The target is a bacterial peptidyl-prolyl cis-trans isomerase: MKRLSLLMCASSLALASVAAQAAAPASSETLPSGVVVQTLTKGTGPSPKASDTVKVHYRGTLTDGKEFDSSYKRGQPISFPLNRVIPCWTEGVQKMQVGGKAKLTCPAATAYGERGVPGTIPPNATLNFEVELLGIGG

The starting design is a 93-residue minibinder: MSFEEFLEKVFEYVKNKDVEKLKEIFIEEIKDAKGFMVLYKDLDEDLINLANEYLKLIENSNSIDELLEYFEEIMEKFYEWEKKLFESMKKQQ

The site centres on a hydrophobic patch formed by the target's Y58, I78, F80 and W89, flanked by a loop carrying N83 to I86 and another carrying Y112 to I121. Target K73, R84 and R115 add positive charge around it. The binder meets this surface with the end of helix 2 and the following loop, supported by helices 3 and 4.

Each step tries a swap in the binder and compares the result with the working design, the best so far. All structures and binding changes here are computed predictions, not experimental observations.

## Step 1: Y40->R

What happens to binding when the binder carries Y40->R?

Binding is predicted to deteriorate, so the starting design stays. The binder's Y40, in the loop after helix 2, rests against target F80, P81 and R84, while its backbone hydrogen bonds to target Y112. The arginine variant cannot be placed reliably, so its contacts are unknown. A flexible, positive side chain plausibly makes a poor substitute for a ring on a largely nonpolar surface beside another arginine.

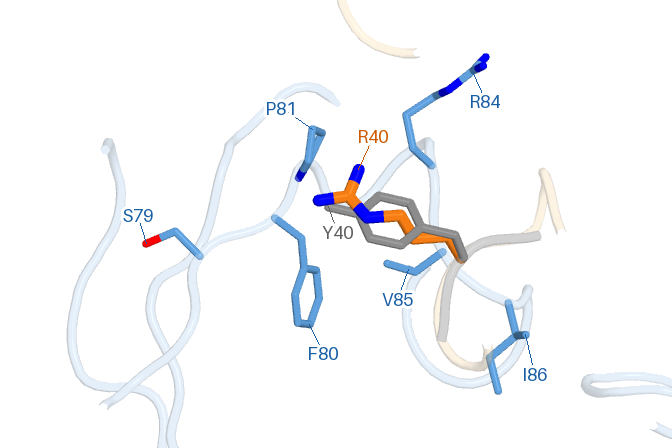
Y40->R, with the old side chain in gray, the new one in orange and target residues, including F80, P81 and R84, in blue. In every panel, a dashed line is a polar contact in that particular model; a bond that most other predictions lack is treated as absent in the text.

## Step 2: Y40->F

Does binding go up, go down or stay flat with Y40->F?

Up by a wide margin in the prediction, and this becomes the working design. Phenylalanine keeps the contact with target F80 and the backbone hydrogen bond to Y112, but trades target P81 and R84 for V85. Elsewhere, binder V38, M89 and Q92 gain contacts with target F68, F80 and R84 respectively, while binder F36 leaves target F80 and binder L39 leaves target F129. The benefit may come from this wider resettling of the neighbours as much as from the ring's own contacts.

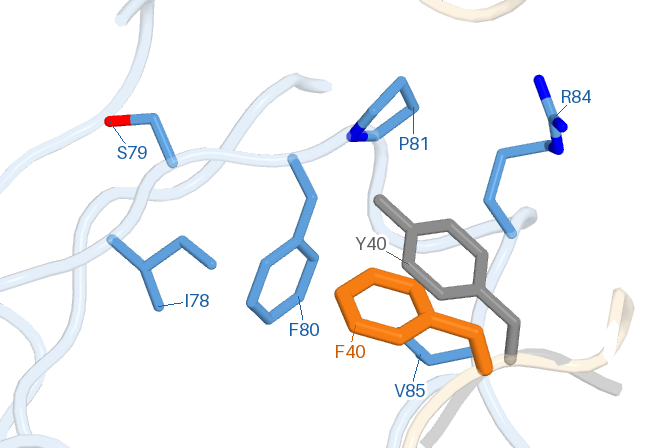
Y40->F beside target F80, P81, R84 and V85.

## Step 3: L39->W

Is L39->W harmful or helpful?

Very harmful, by prediction, and leucine stays. At the end of helix 2, binder L39 nestles among target Y58, F80, V85 and W89 and shares a backbone hydrogen bond with target I86. No trustworthy arrangement of the complex emerges with tryptophan. The likely reading is that this hydrophobic pocket has room for leucine but not for a rigid double ring.

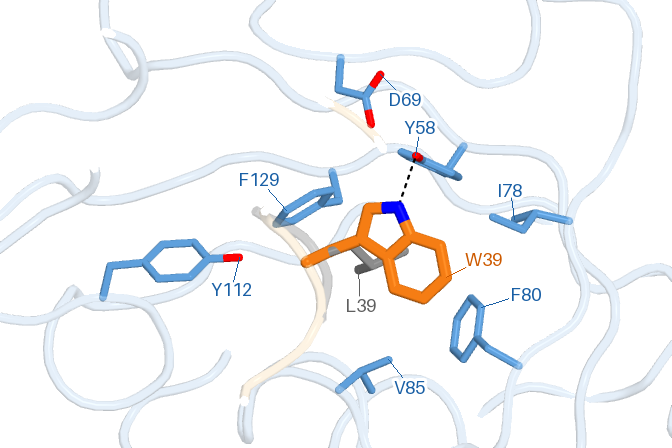
L39->W among target Y58, F80, V85 and F129.

## Step 4: M1->Q

How would you sum up the effect of M1->Q on binding?

Essentially unaltered binding is expected, and the swap is not kept. The binder's first residue makes a backbone-to-backbone hydrogen bond with target K73 both before and after. That bond needs no particular side chain, which probably explains the indifference.

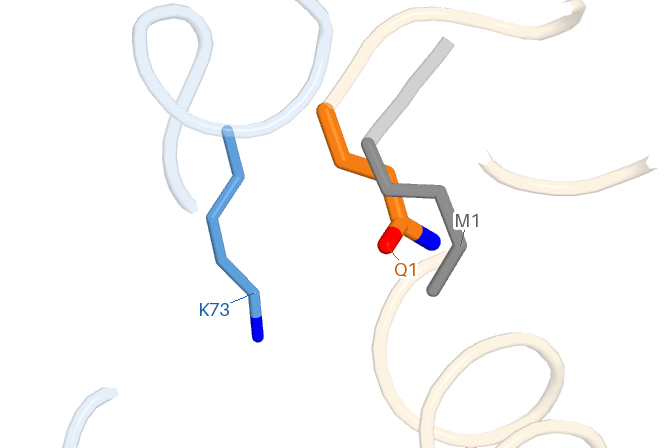
M1->Q next to target K73.

## Step 5: L43->M

What does L43->M do to the strength of the complex?

Nothing notable in the model, so the working design keeps L43. This loop leucine lies against target Y112 and V117, whereas methionine meets only Y112. Binder V38 picks up target V117 and T120, and binder D32 slips off target K73. Both side chains are flexible and nonpolar, and the small gains and losses may cancel.

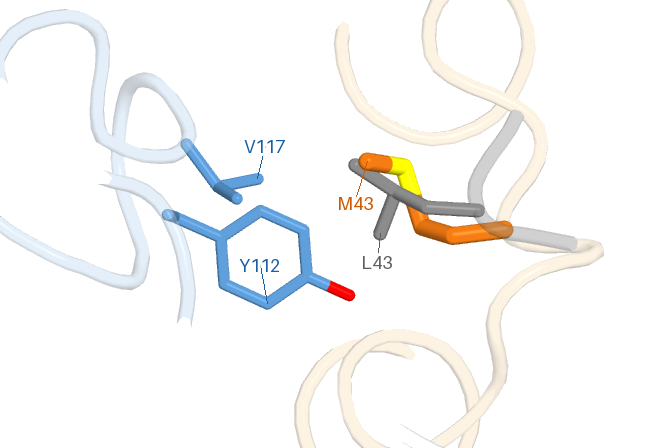
L43->M with target Y112 and V117.

## Step 6: Q93->S

Would the Q93->S variant outcompete the working design for the target?

No, it is predicted to lose, and it is dropped. The binder's last residue, Q93, hydrogen bonds to target T53. Serine holds no lasting contact, and binder D32 no longer leans on target K73. Serine can form hydrogen bonds too, but it is presumably too short to span this gap.

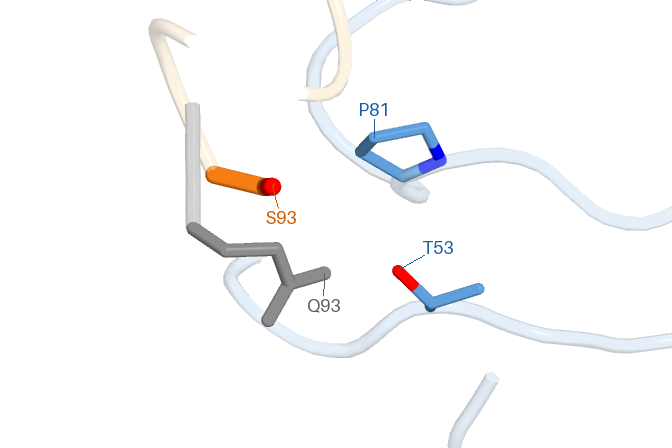
Q93->S near target T53 and P81.

## Step 7: L85->Y

What happens to binding when the binder carries L85->Y?

Modelled binding deteriorates, so L85 remains. This helix 4 leucine only grazes target R84, while tyrosine lies against that residue and hydrogen bonds to its backbone. Binder V38 also gains target V117, but binder Q92 loses both its hydrogen bond and its close fit with R84. Tyrosine seems to win its contacts at the expense of a more useful neighbour.

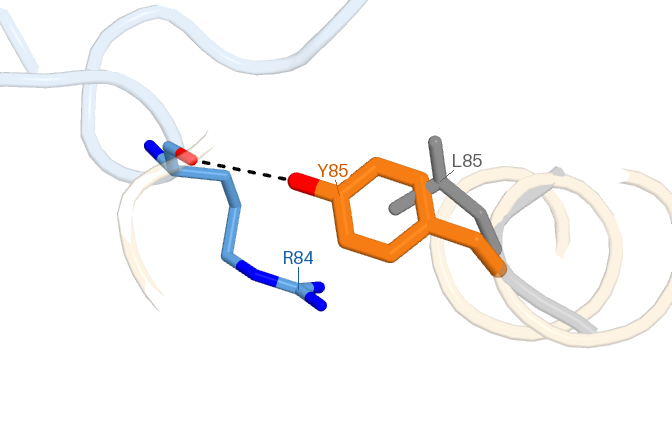
L85->Y beside target R84, with the old binder laid onto the new pose.

## Step 8: G35->F

Up, down or flat: how does G35->F affect binding?

Down, in the prediction, and glycine is retained. Binder G35 in helix 2 sits just within reach of target F68, D69 and T120, and phenylalanine presses against them. Its neighbours change partners: binder V38 trades target F68 for V117, binder L39 trades target F80 for F129, and binder D32 eases off target K73. Filling the space may pry the helix out of its preferred fit.

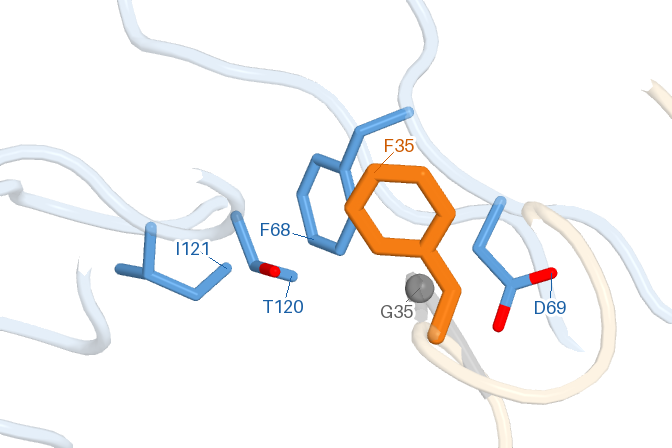
G35->F facing target F68, D69 and T120.

## Step 9: L43->Y

Does L43->Y help or harm?

It harms predicted binding and is set aside. Tyrosine keeps this loop position's contact with target V117 but loses Y112. Binder V38 gives up target F68 and I121 for V117, and binder L39 exchanges target F80 for F129, although the backbone of binder F36 gains a hydrogen bond to target D69. Since methionine is tolerated here, the trouble is plausibly the bulky, rigid ring.

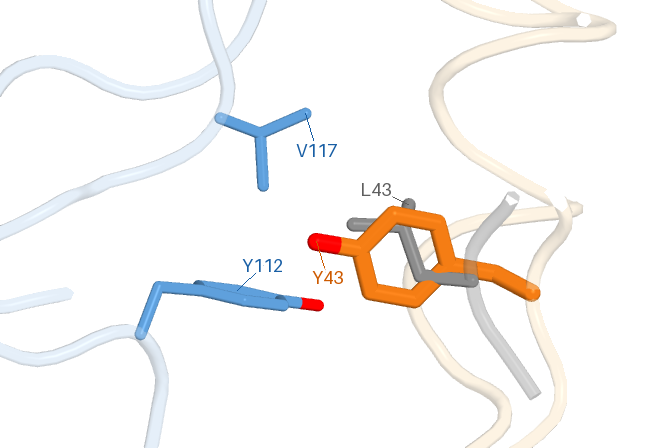
L43->Y with target Y112 and V117.

## Step 10: V38->A

In short, what is the consequence of V38->A for binding?

Greatly reduced binding is predicted, so valine stays. From helix 2, binder V38 fits against target F68, Y112 and I121. Alanine still touches Y112 and keeps the backbone hydrogen bond to it, but falls short of the others. Binder L39 also loses target F80, while binder F36 gains a backbone hydrogen bond to target D69. Valine's branches appear to fill a hydrophobic space that alanine leaves open.

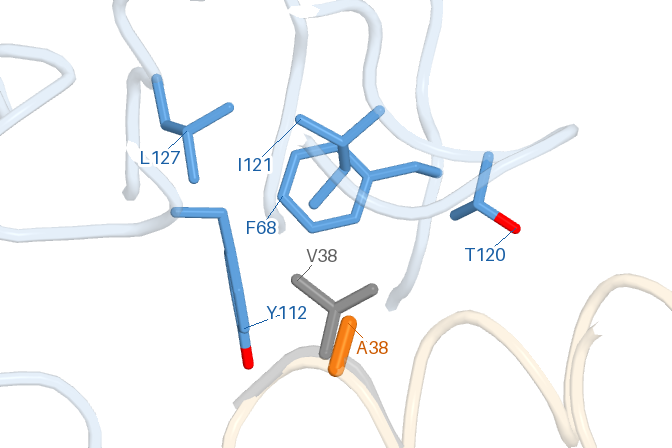
V38->A among target F68, Y112 and I121.

## Step 11: N52->T

What does N52->T do to the strength of the complex?

It weakens the modelled complex sharply and is not kept. Binder N52 in helix 3 hydrogen bonds to the backbone of target P118, and threonine finds no stable partner. The binder shifts: its V38 gains target V117, but its K34, K41 and M89 lose contacts with target G119, V85 and F80 respectively. Asparagine's longer amide side chain may act as a tether that sets the binder's orientation.

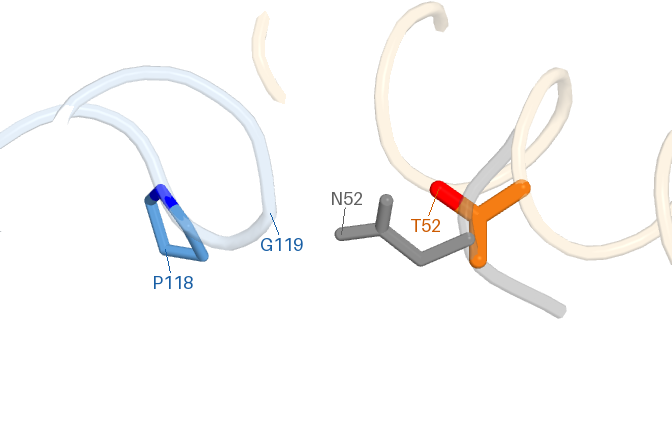
N52->T near target P118 and G119.

## Step 12: M89->F

Would the M89->F variant outcompete the working design?

Yes, by a large predicted margin, and it becomes the working design, carrying both F40 and F89. Like methionine, the new ring on helix 4 lies against target F80, P81 and R84, and binder F40 now also reaches target I78. Position 89 keeps the same partners, so the gain may lie in the quality of the fit: a flat, rigid ring suits aromatic and proline surfaces and has less freedom to lose on binding.

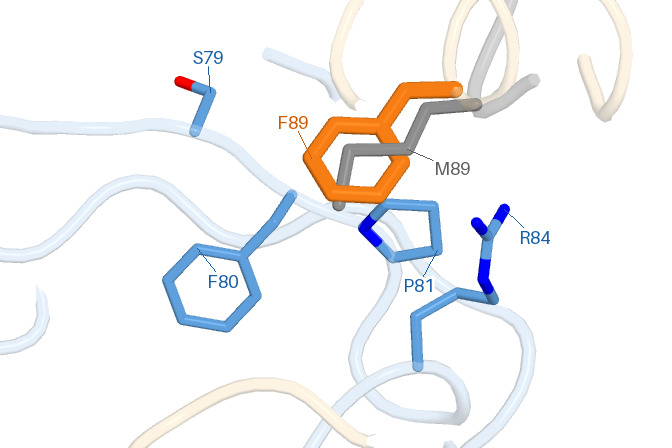
M89->F against target F80, P81 and R84.

## Step 13: Q92->R

What happens to binding when the binder carries Q92->R?

Binding is expected to stay about level, and Q92 remains. This helix 4 glutamine touches target P81 and R84 and hydrogen bonds to N83 and R84, whereas arginine makes no persistent contact. The contacts do not explain why that loss costs so little. The result also cautions against blaming step 7 on Q92 alone.

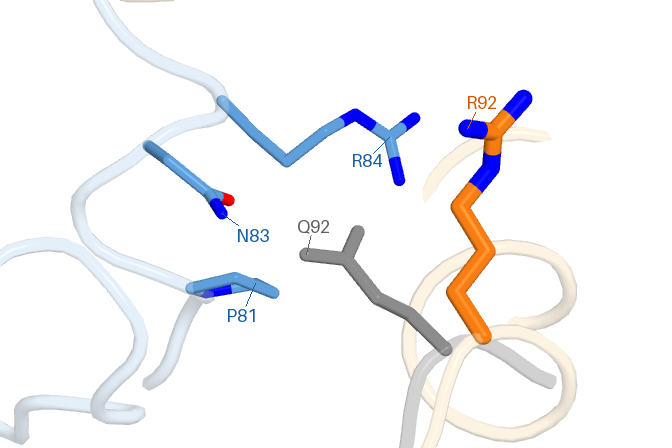
Q92->R near target P81, N83 and R84.

## Step 14: F86->D

Is binding up, down or flat with F86->D?

Down, as computed, so the swap is discarded. Binder F86 in helix 4 covers target I78. Aspartate makes no sustained contact, and binder F40 loses I78 as well. A short, charged side chain probably cannot support the hydrophobic cluster around this isoleucine.

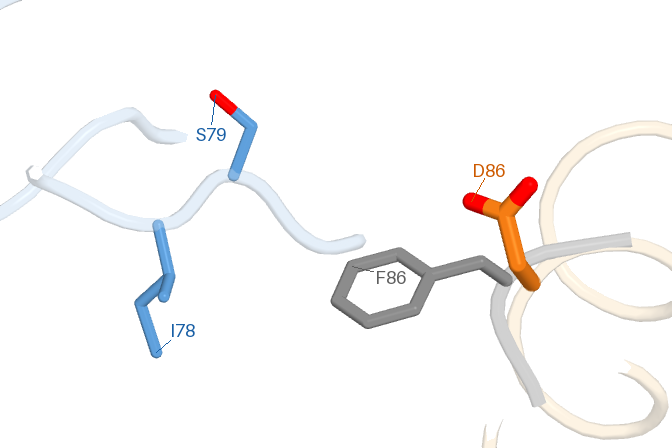
F86->D beside target I78 and S79.

## Step 15: M37->V

Is M37->V harmful or helpful?

Strongly harmful in the model, and methionine stays. Binder M37 in helix 2 merely brushes target Y112, and valine has no regular contact, a difference too small to explain the result. Nearby, binder L39 loses target F80 and binder F40 loses target I78, while binder V38 gains target V117 and T120. Valine branches close to the backbone and favors helices less, so it may distort the segment that presents these residues.

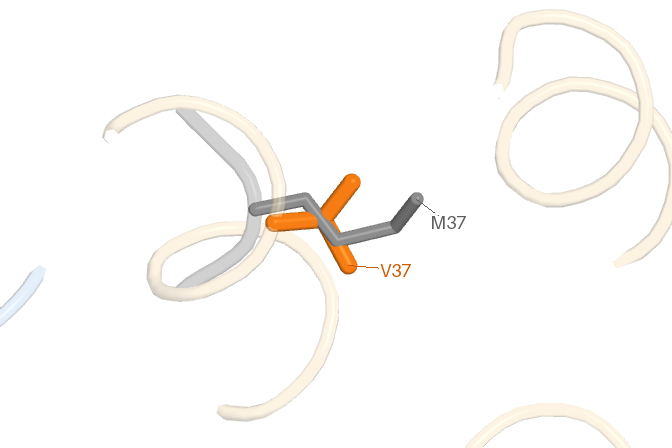
M37->V, with no target residue close enough to be drawn.

## Step 16: S88->E

How would you sum up the effect of S88->E?

Reduced binding is predicted, so S88 is retained. On helix 4, serine's hydrogen bond to target R84 becomes a salt bridge, while binder F40 loses target I78. R84 already pairs with binder D42, so another negative charge may add little, and the longer side chain may disturb the nearby hydrophobic fit.

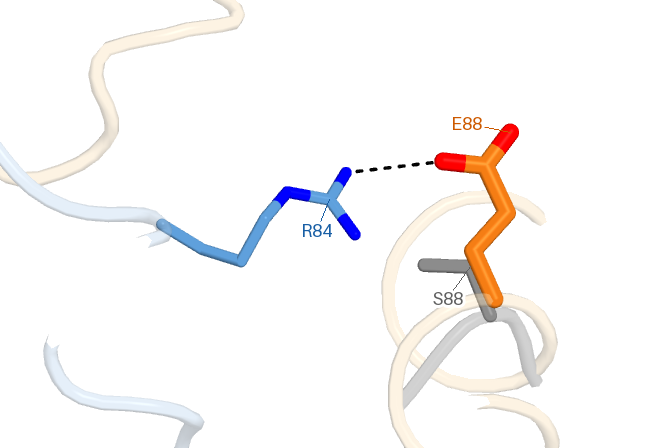
S88->E beside target R84, with the old binder laid onto the new pose.

## Step 17: F40->Y

What does F40->Y do to the strength of the complex?

Nothing notable is predicted, and the working design keeps F40. Tyrosine loses target I78 but holds F80, V85 and the backbone hydrogen bond to Y112. This reverses step 2 without erasing its large gain. With binder F89 present, tyrosine sits against target V85 much as phenylalanine does, which suggests that the effect of the hydroxyl depends on the surrounding residues.

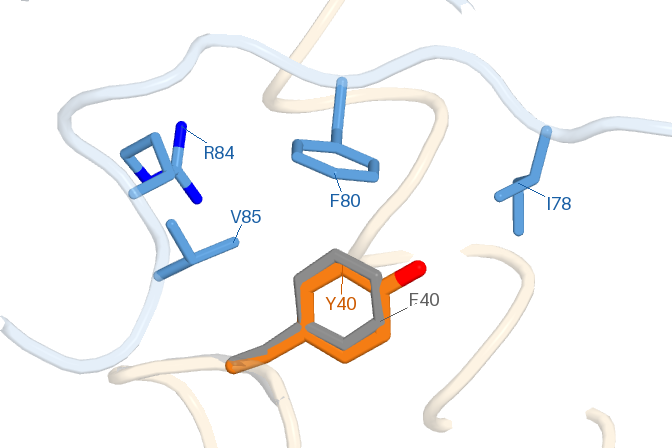
F40->Y with target I78, F80, R84 and V85.

## Step 18: V38->K

Would the V38->K variant outcompete the working design?

No, it is predicted to lose heavily, and valine stays. Lysine keeps target Y112 and I121 and adds V117 and T120, but loses F68. The binder shifts, its L39 leaving target F80 and V85 and its K34 losing the hydrogen bond to target G119, though its F36 gains a backbone bond to target D69. Taken with alanine's result, this suggests that position 38 needs enough nonpolar bulk to fill the space, without extra length or charge.

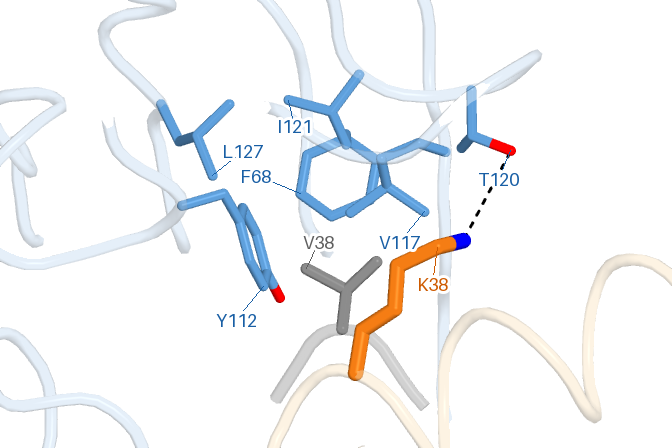
V38->K among target F68, Y112, V117, T120 and I121.

## The resulting design

The best design carries Y40->F + M89->F and is predicted to bind far better than the start: MSFEEFLEKVFEYVKNKDVEKLKEIFIEEIKDAKGFMVLFKDLDEDLINLANEYLKLIENSNSIDELLEYFEEIMEKFYEWEKKLFESFKKQQ

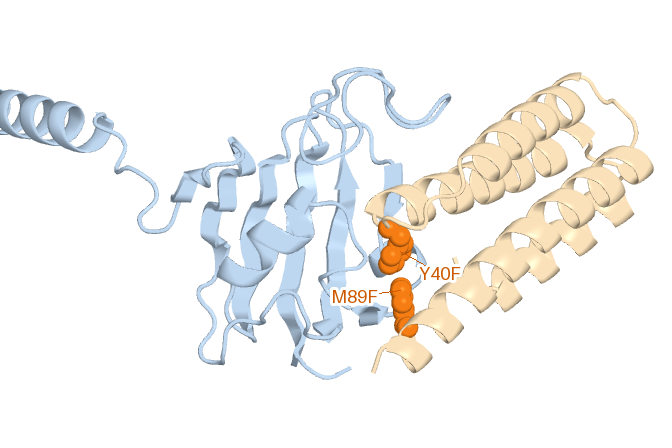
The final complex, with the target in pale blue, the binder in pale orange and the side chains from Y40->F + M89->F as orange spheres.

## What this target wants

The predictions favor a closely fitted hydrophobic centre. Binder V38 supplies a compact, branched side chain for target F68, Y112 and I121, and binder L39 suits the pocket lined by target Y58, F80, V85 and W89. Aromatic rings at binder positions 40, 86 and 89 cover the surface around target I78, F80 and P81, and with F89 present either phenylalanine or tyrosine serves at 40. Binder position 43 accepts leucine or methionine.

Around that centre, the predictions favor keeping binder N52 for its hydrogen bond to the backbone of target P118, S88 for target R84 and Q93 for target T53. Binder G35, M37 and L85 are worth keeping despite their scant contact, while positions 1 and 92 tolerate the swaps tried.

The changes to avoid are charge at binder positions 38, 40, 86 and 88, large rings at 35, 39, 43 and 85, and the smaller side chains tried at 37, 38, 52 and 93. In these models, a new contact at the edge tends not to pay when it unsettles the hydrophobic centre.